# Binder replacements against a staphylococcal heavy metal-associated domain

A cysteine in a loop next to a glycine and an alanine marks this site on a heavy metal-associated domain-containing protein from Staphylococcus. The starting binder was a 92-residue helical miniprotein. All structures and outcomes below are predictions from a structural model, plausible but never measured.

Target: MSEQKVKLMEEEMNVYRVQGFTCANCAGKFEKNVKKIPGVQDAKVNCGASKIDVYGNASVEELEKAGAFENLKVSPEKLANQTIQRVKDDT

Starting binder: SPPPPASEEDIEDAKLVIKMAEDEIDDIRKKGDESVPELKEVYSNYKKMFDGYIAKGVDINVEYKGKTYPFKELKKIILKEIKDLIKAAEAR

The binder's first helix lay across target A24, N25 and A27, and its first and second helices met the C47–A49 loop. Replacements always refer to the binder. Each design was compared with the working design, the best up to that point.

## D13Y and E41T

Binder D13, in the first helix, rested against target A24 and N25 and hydrogen-bonded to the N25 backbone. E41, in the second, formed a salt bridge with target R17 and a hydrogen bond with S50. With D13Y and E41T introduced, predicted affinity fell sharply. No reliable pose emerged, perhaps because both helices had lost a carboxylate anchor.

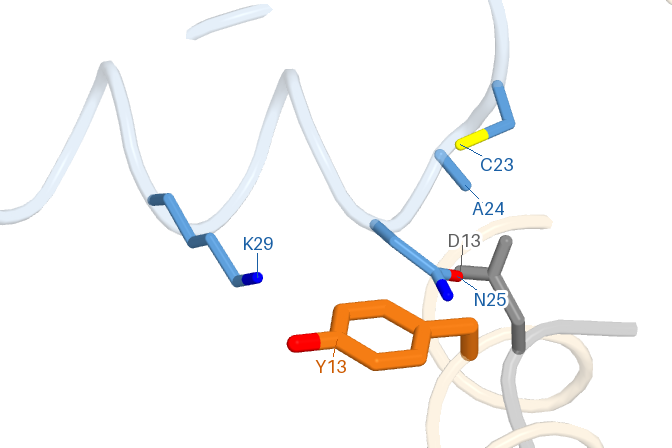
D13Y near target C23, A24, N25 and K29, with the old side chain gray, the new one orange and target residues blue. In every panel, a dashed line is a polar contact in that particular model; the text goes by what most predictions agree on, which may be fewer bonds.

## E24N and D27E

In the first helix, E24 lay against target N46 and G48 and hydrogen-bonded to the G48 and A49 backbone, while D27 paired with target K44. The variant was predicted to be a weaker binder. Its placement was uncertain, but asparagine, shorter and uncharged, may have been unable to reach the loop backbone.

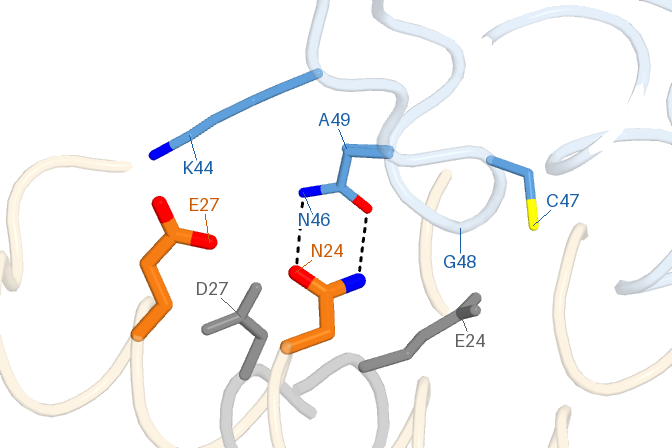
E24N and D27E beside target K44 and N46–A49.

## E34M and E38R

Loop residue E34 had no stable target contact. E38, in the second helix, paired with target K51 but sat near the like-charged E77. The predicted effect was an improvement, and this became the working design. R38 formed a salt bridge with target E77 and a hydrogen bond to the A49 backbone, which probably outweighed its proximity to the positive R17. M34 only grazed A49, though its contribution was not isolated.

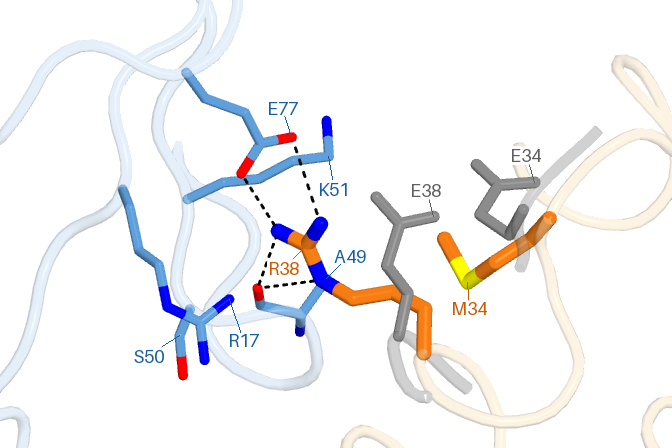
E38R and E34M with target R17, A49, S50, K51 and E77.

## L16E and E41N

L16, in the first helix, covered target A24, and E41 held R17 and S50. This design was expected to come out far behind the working design. It had no dependable pose. A charge against alanine's methyl group and the loss of the charge facing R17 were both plausible causes.

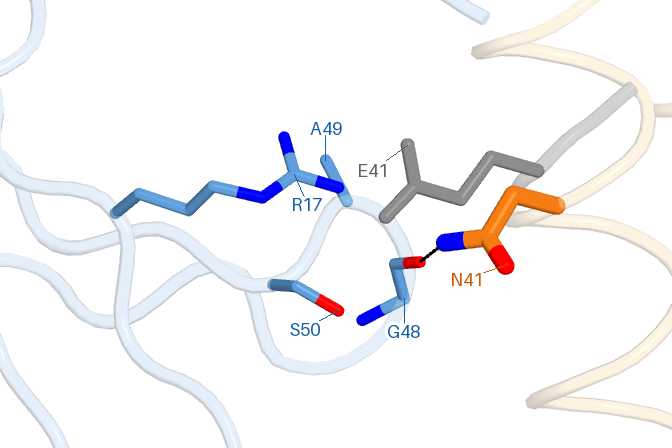
E41N with target R17, G48, A49 and S50.

## M20L and R38T

M20, in the first helix, nestled against target A24, A27 and C47, while R38 engaged E77 and the A49 backbone. Computed affinity dropped with these replacements. L20 kept A24 and C47 but missed A27, T38 merely brushed A49 and K51, and binder M49 lost C47. Both new side chains may have lacked the necessary reach.

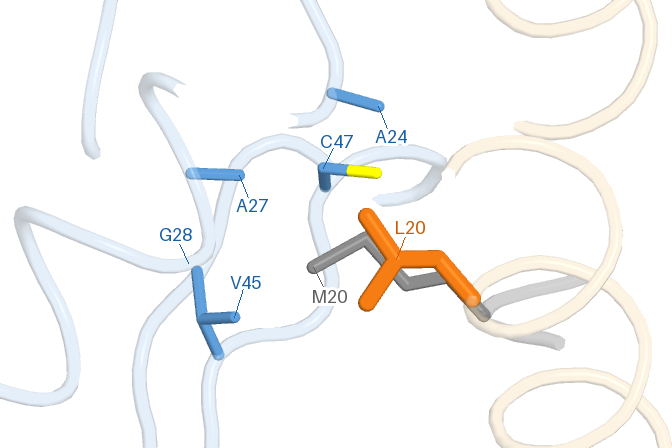
M20L among target A24, A27, G28, V45 and C47.

## M20A and E41A

M20 occupied the patch formed by target A24, A27 and C47, and E41 bonded to R17 and S50. The double alanine variant was modelled as a far weaker binder. The model could not place it convincingly, probably because methyl groups supplied neither the nonpolar bulk nor the charge that had been removed.

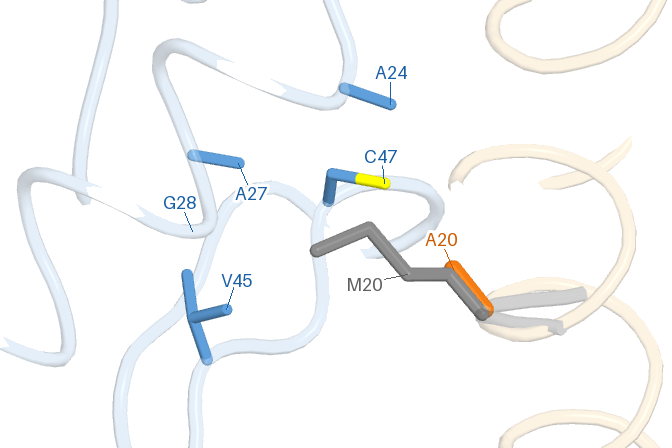
M20A, laid onto the earlier design's pose, with target A24, A27, G28, V45 and C47.

## D13Q and M20F

D13 touched target N25 and hydrogen-bonded to its backbone, and M20 spanned A24, A27 and C47. The prediction was a large impairment. Q13 still touched N25 but made no hydrogen bond. F20 contacted A27, V45 and C47, but both it and binder V17 lost A24, suggesting that the rigid ring had shifted the helix.

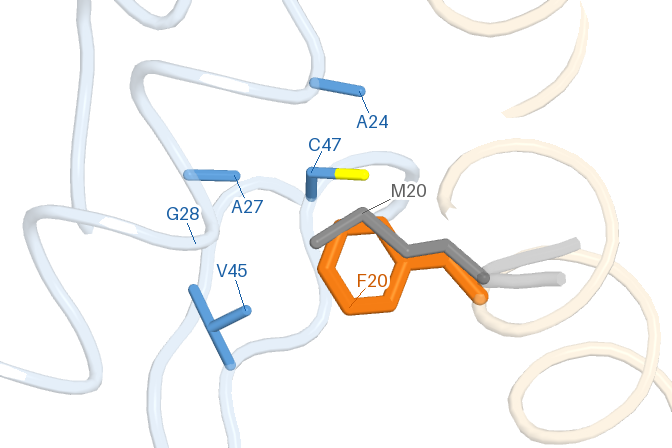
M20F among target A24, A27, G28, V45 and C47.

## E24N and D27E with M34 and R38 present

This pair was next applied to the updated working design, where E24 still gripped the target's N46–A49 stretch and D27 paired with K44. It was predicted to finish far behind. N24 retained only N46, and E27 made no lasting contact. Binder D23 also lost a salt bridge to K44, and Y46 left C47. Even a retained charge, as at position 27, apparently did not guarantee a salt bridge.

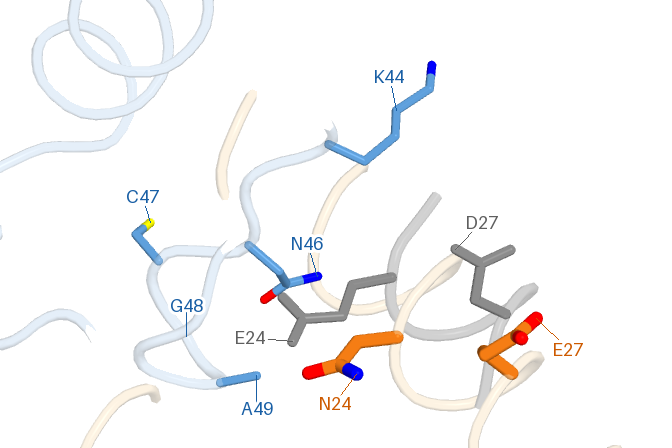
E24N and D27E with target K44, N46, C47, G48 and A49.

## E22D and L74A

Neither E22, in the first helix, nor L74, in the third, had a stable contact with the target. With both replaced, predicted affinity rose, and the pair was carried forward. The new residues also stayed off the target, and binder D27 lost its K44 salt bridge in this model. The contacts did not explain the gain.

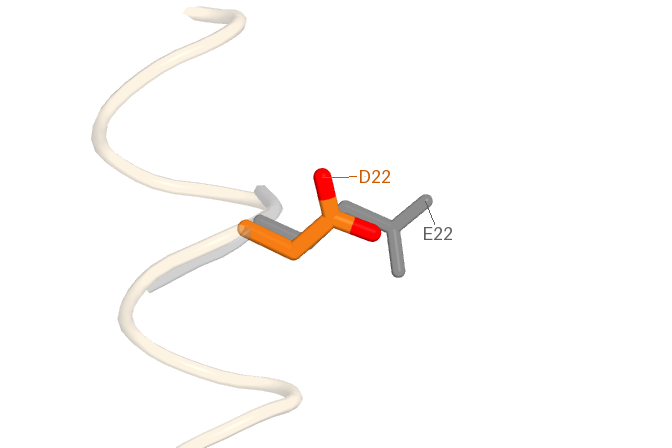
E22D, with no target residue close enough to be drawn.

## K48R and Y53L

In the second helix, K48 had no persistent target contact, while Y53 hydrogen-bonded to the backbone of target A24. The variant was predicted to be a stronger binder and became the working design. R48 hydrogen-bonded to the backbone of target F21, and L53 made no stable contact. Binder D13 and M49 now touched target C23, and E9 gained a backbone hydrogen bond with N25. Arginine's reach, the removal of the bulky ring, or both may have seated the binder closer to the F21–C23 loop.

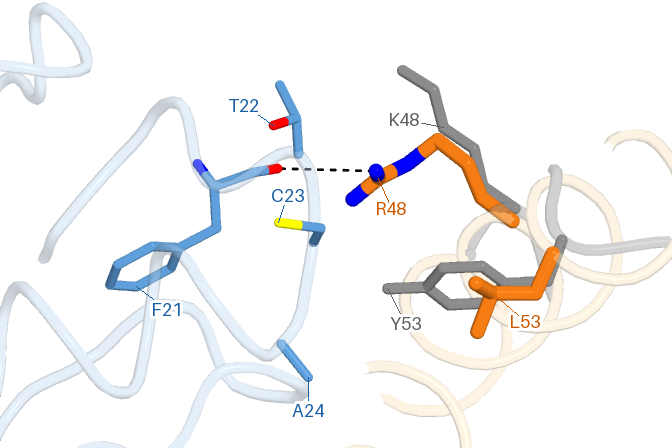
Y53L and K48R beside target F21, T22, C23 and A24.

## K31R and R38E

K31, in the first helix, sat near the like-charged target K51, and R38 bonded to E77 and the A49 backbone. The modelled result was an impairment. R31 had no regular contact, and E38 paired with K51 instead of arginine's partners. That exchange seemed unfavorable, even with the repulsion at position 31 gone.

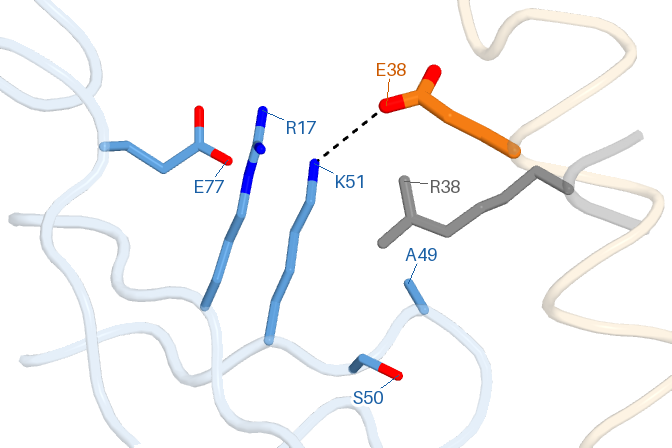
R38E with target R17, A49, S50, K51 and E77.

## D13S and N45H

D13 now touched target C23, A24 and N25 and hydrogen-bonded to the backbone of the latter two. N45, in the second helix, lay against G48 and hydrogen-bonded to its backbone and to S50. This design was expected to trail the working design by a wide margin. H45 preserved asparagine's contacts, but S13 only skimmed A24 and N25. Binder E41 lost its bond to S50, and R48 its bond to F21. The missing carboxylate at 13 was the likelier cause, although histidine may have disturbed its neighbors.

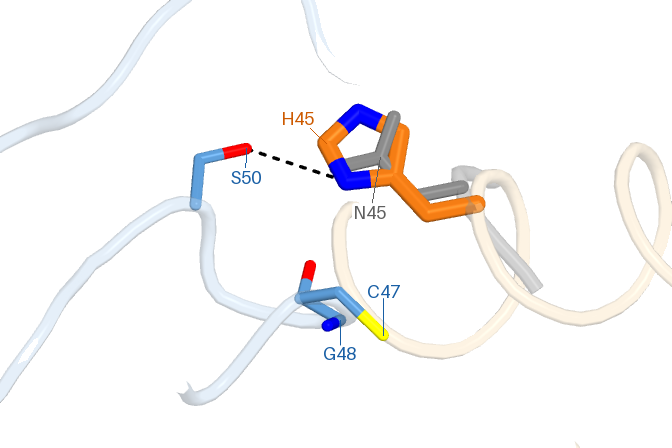
N45H beside target C47, G48 and S50.

## R38E and M49H

R38 reached target E77 and A49, and M49, in the second helix, lay against both C23 and C47. Predicted affinity declined with this pair. E38 paired with K51 but sat close to the negative E77, and H49 kept only C23. Binder D13 lost C23 and R48 lost F21. A polar ring probably suited the two cysteines less well than flexible methionine.

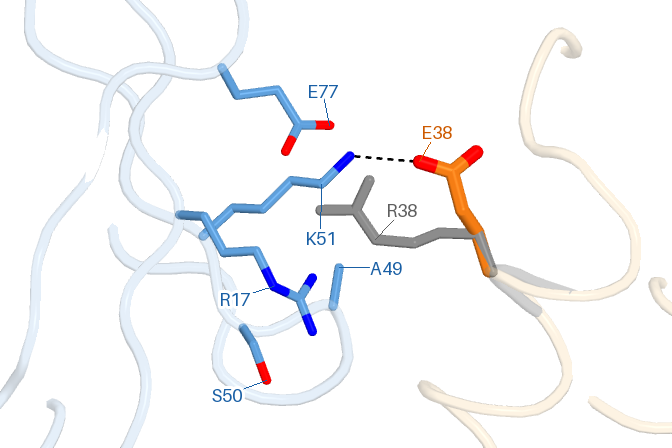
R38E among target R17, A49, S50, K51 and E77.

## D13M and M49R

D13 bonded to the backbone at the start of the target's A24 helix, and M49 bridged C23 and C47. The variant was computed to bind far more weakly. It gave no trustworthy pose. Methionine could not supply aspartate's hydrogen bonds, and arginine would have brought a charge into a largely nonpolar contact, so either could have been responsible.

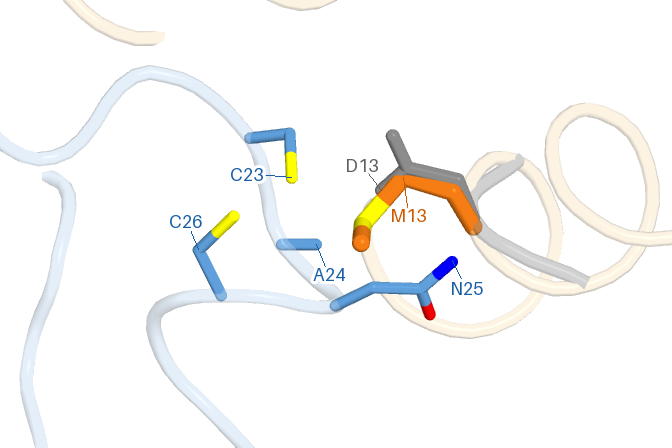
D13M, laid onto the earlier design's pose, with target C23, A24, N25 and C26.

## D13G and R48F

D13 held the backbone of target A24 and N25, and R48 that of F21. The forecast was an impairment. G13 made only glancing contact with A24 and N25, and F48 with T22. Neither could offer a side-chain hydrogen bond, which likely loosened this end of the interface.

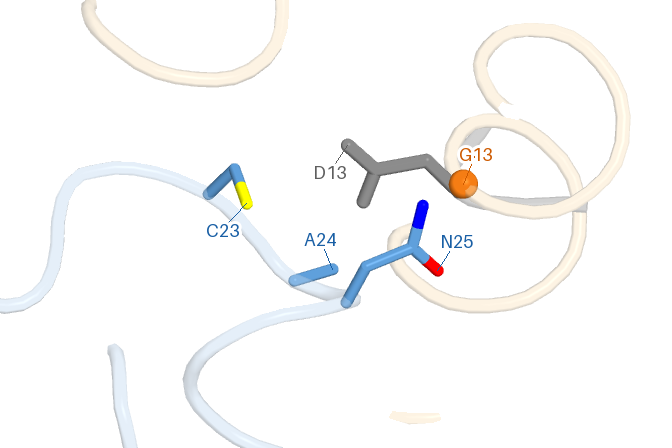
D13G beside target C23, A24 and N25.

## V17F and A89V

V17, in the first helix, sat against target A24, while A89, in the third, had no stable target contact. The design was predicted to fall behind the working design. F17 hardly met A24, and V89 remained off the target. Binder L16 gained contact with N25, but E9 lost its bond to N25 and Y46 lost C47. The ring may have been too large for valine's place.

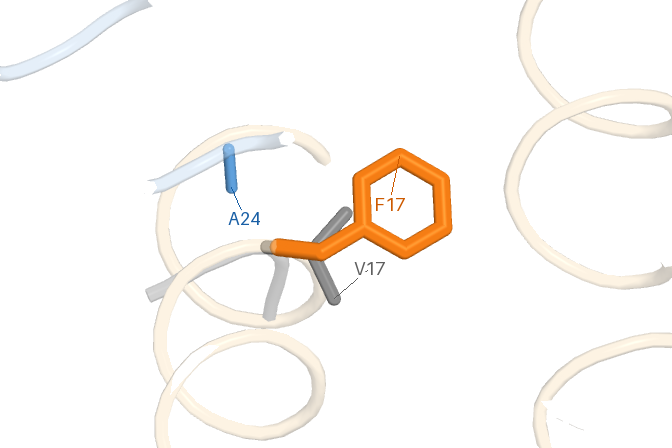
V17F beside target A24.

## M20A and E41L

M20 covered target A24, A27 and C47, and E41 engaged R17 and S50. With these replacements, modelled affinity fell steeply. A20 only brushed C47, and L41 lay loosely near R17 and G48–S50. Binder L16 slid from A24 to N25, E9 and D13 lost contacts with N25, and R38 settled against A49. The binder seemed to have shifted after losing both nonpolar filling and a salt bridge.

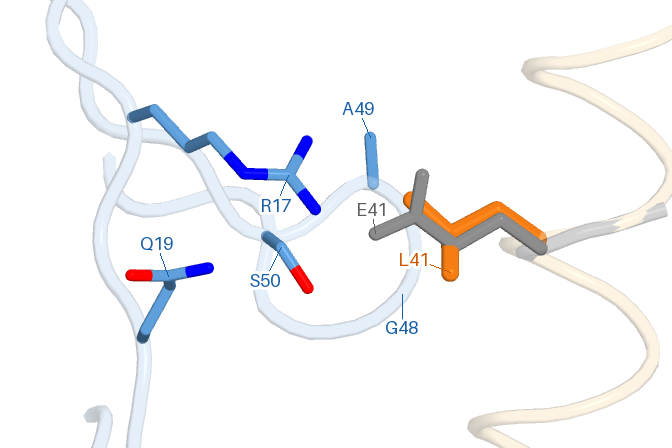
E41L with target R17, Q19, G48, A49 and S50.

## D13E and E41K

D13 bonded to the backbone of target A24 and N25, and E41 to R17 and S50. The variant was predicted to be a weaker binder. E13 kept most of aspartate's contacts, though its bond to N25 no longer went to the backbone. K41 only grazed G48. Binder M49 gained A24, but E9, N45 and R48 lost hydrogen bonds, and D27 came near the negative target D53. Reversing the charge opposite R17 was probably the larger cost.

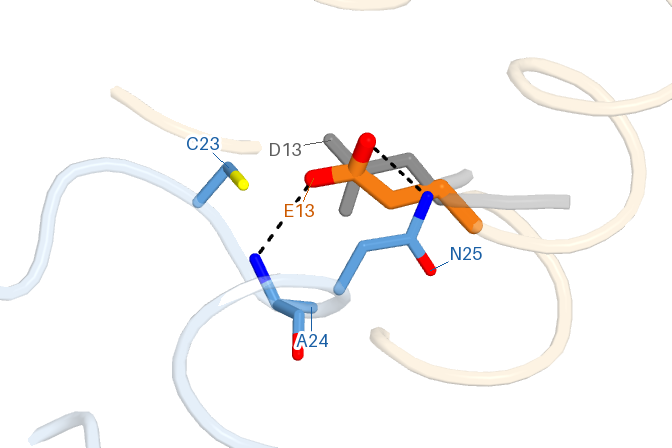
D13E beside target C23, A24 and N25.

## R38E and R48K

R38 bonded to target E77 and A49, and R48 to the F21 backbone. Restoring both starting residues was a probable impairment in the model. E38 again paired with K51 while lying near E77, and K48 had no stable contact. The lost arginine bonds were the likely reason.

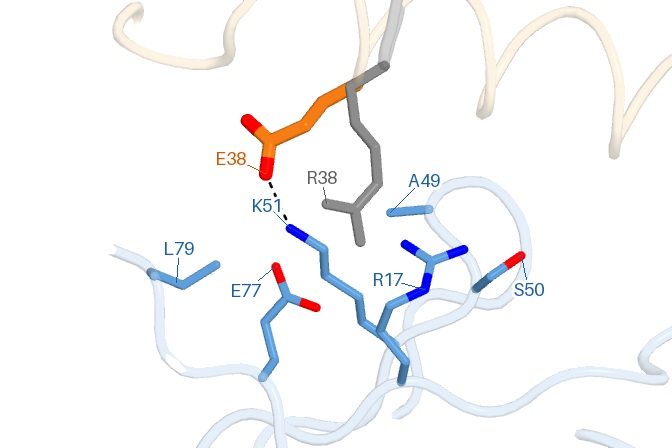
R38E with target R17, A49, S50, K51, E77 and L79.

## What the target wants from a binder

The best design was the one completed by K48R and Y53L, which also carried E22D, E34M, E38R and L74A. It was predicted to bind far better than the start, with a confidently modelled interface that included the salt bridge from binder D27 to target K44.

Final binder: SPPPPASEEDIEDAKLVIKMADDEIDDIRKKGDMSVPRLKEVYSNYKRMFDGLIAKGVDINVEYKGKTYPFKEAKKIILKEIKDLIKAAEAR

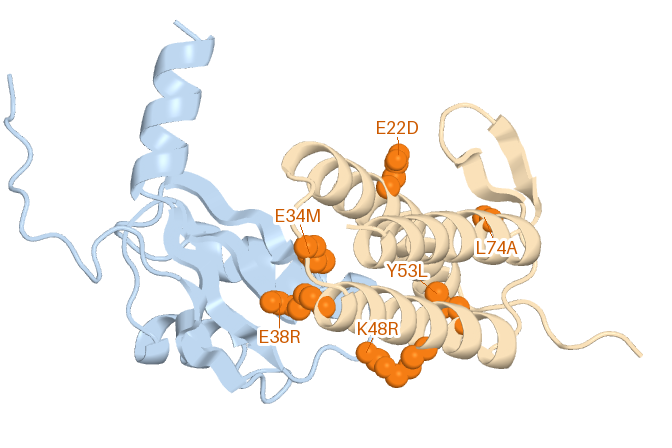
The final complex, with the target pale blue, the binder pale orange and side chains that differ from the start as orange spheres.

Because replacements came in pairs, each position's role remained an inference. The predictions favored a nonpolar center: flexible methionines at binder positions 20 and 49 against the target's alanines and cysteines, with L16 and V17 over target A24, and V42 and Y46 along the C47–A49 loop.

Around that center, they favored polar side chains able to reach exposed backbone: binder D13 at target A24 and N25, E24 at G48 and A49, N45 at G48, and R48 at F21. Charges did best as E41 opposite target R17, D27 opposite K44, and R38 opposite E77.

The predictions argued against removing the carboxylates at 13, 24 and 41, placing aromatic rings at 17 or 20, shrinking M20, putting polar or charged residues at 16 or 49, and returning glutamate to 38.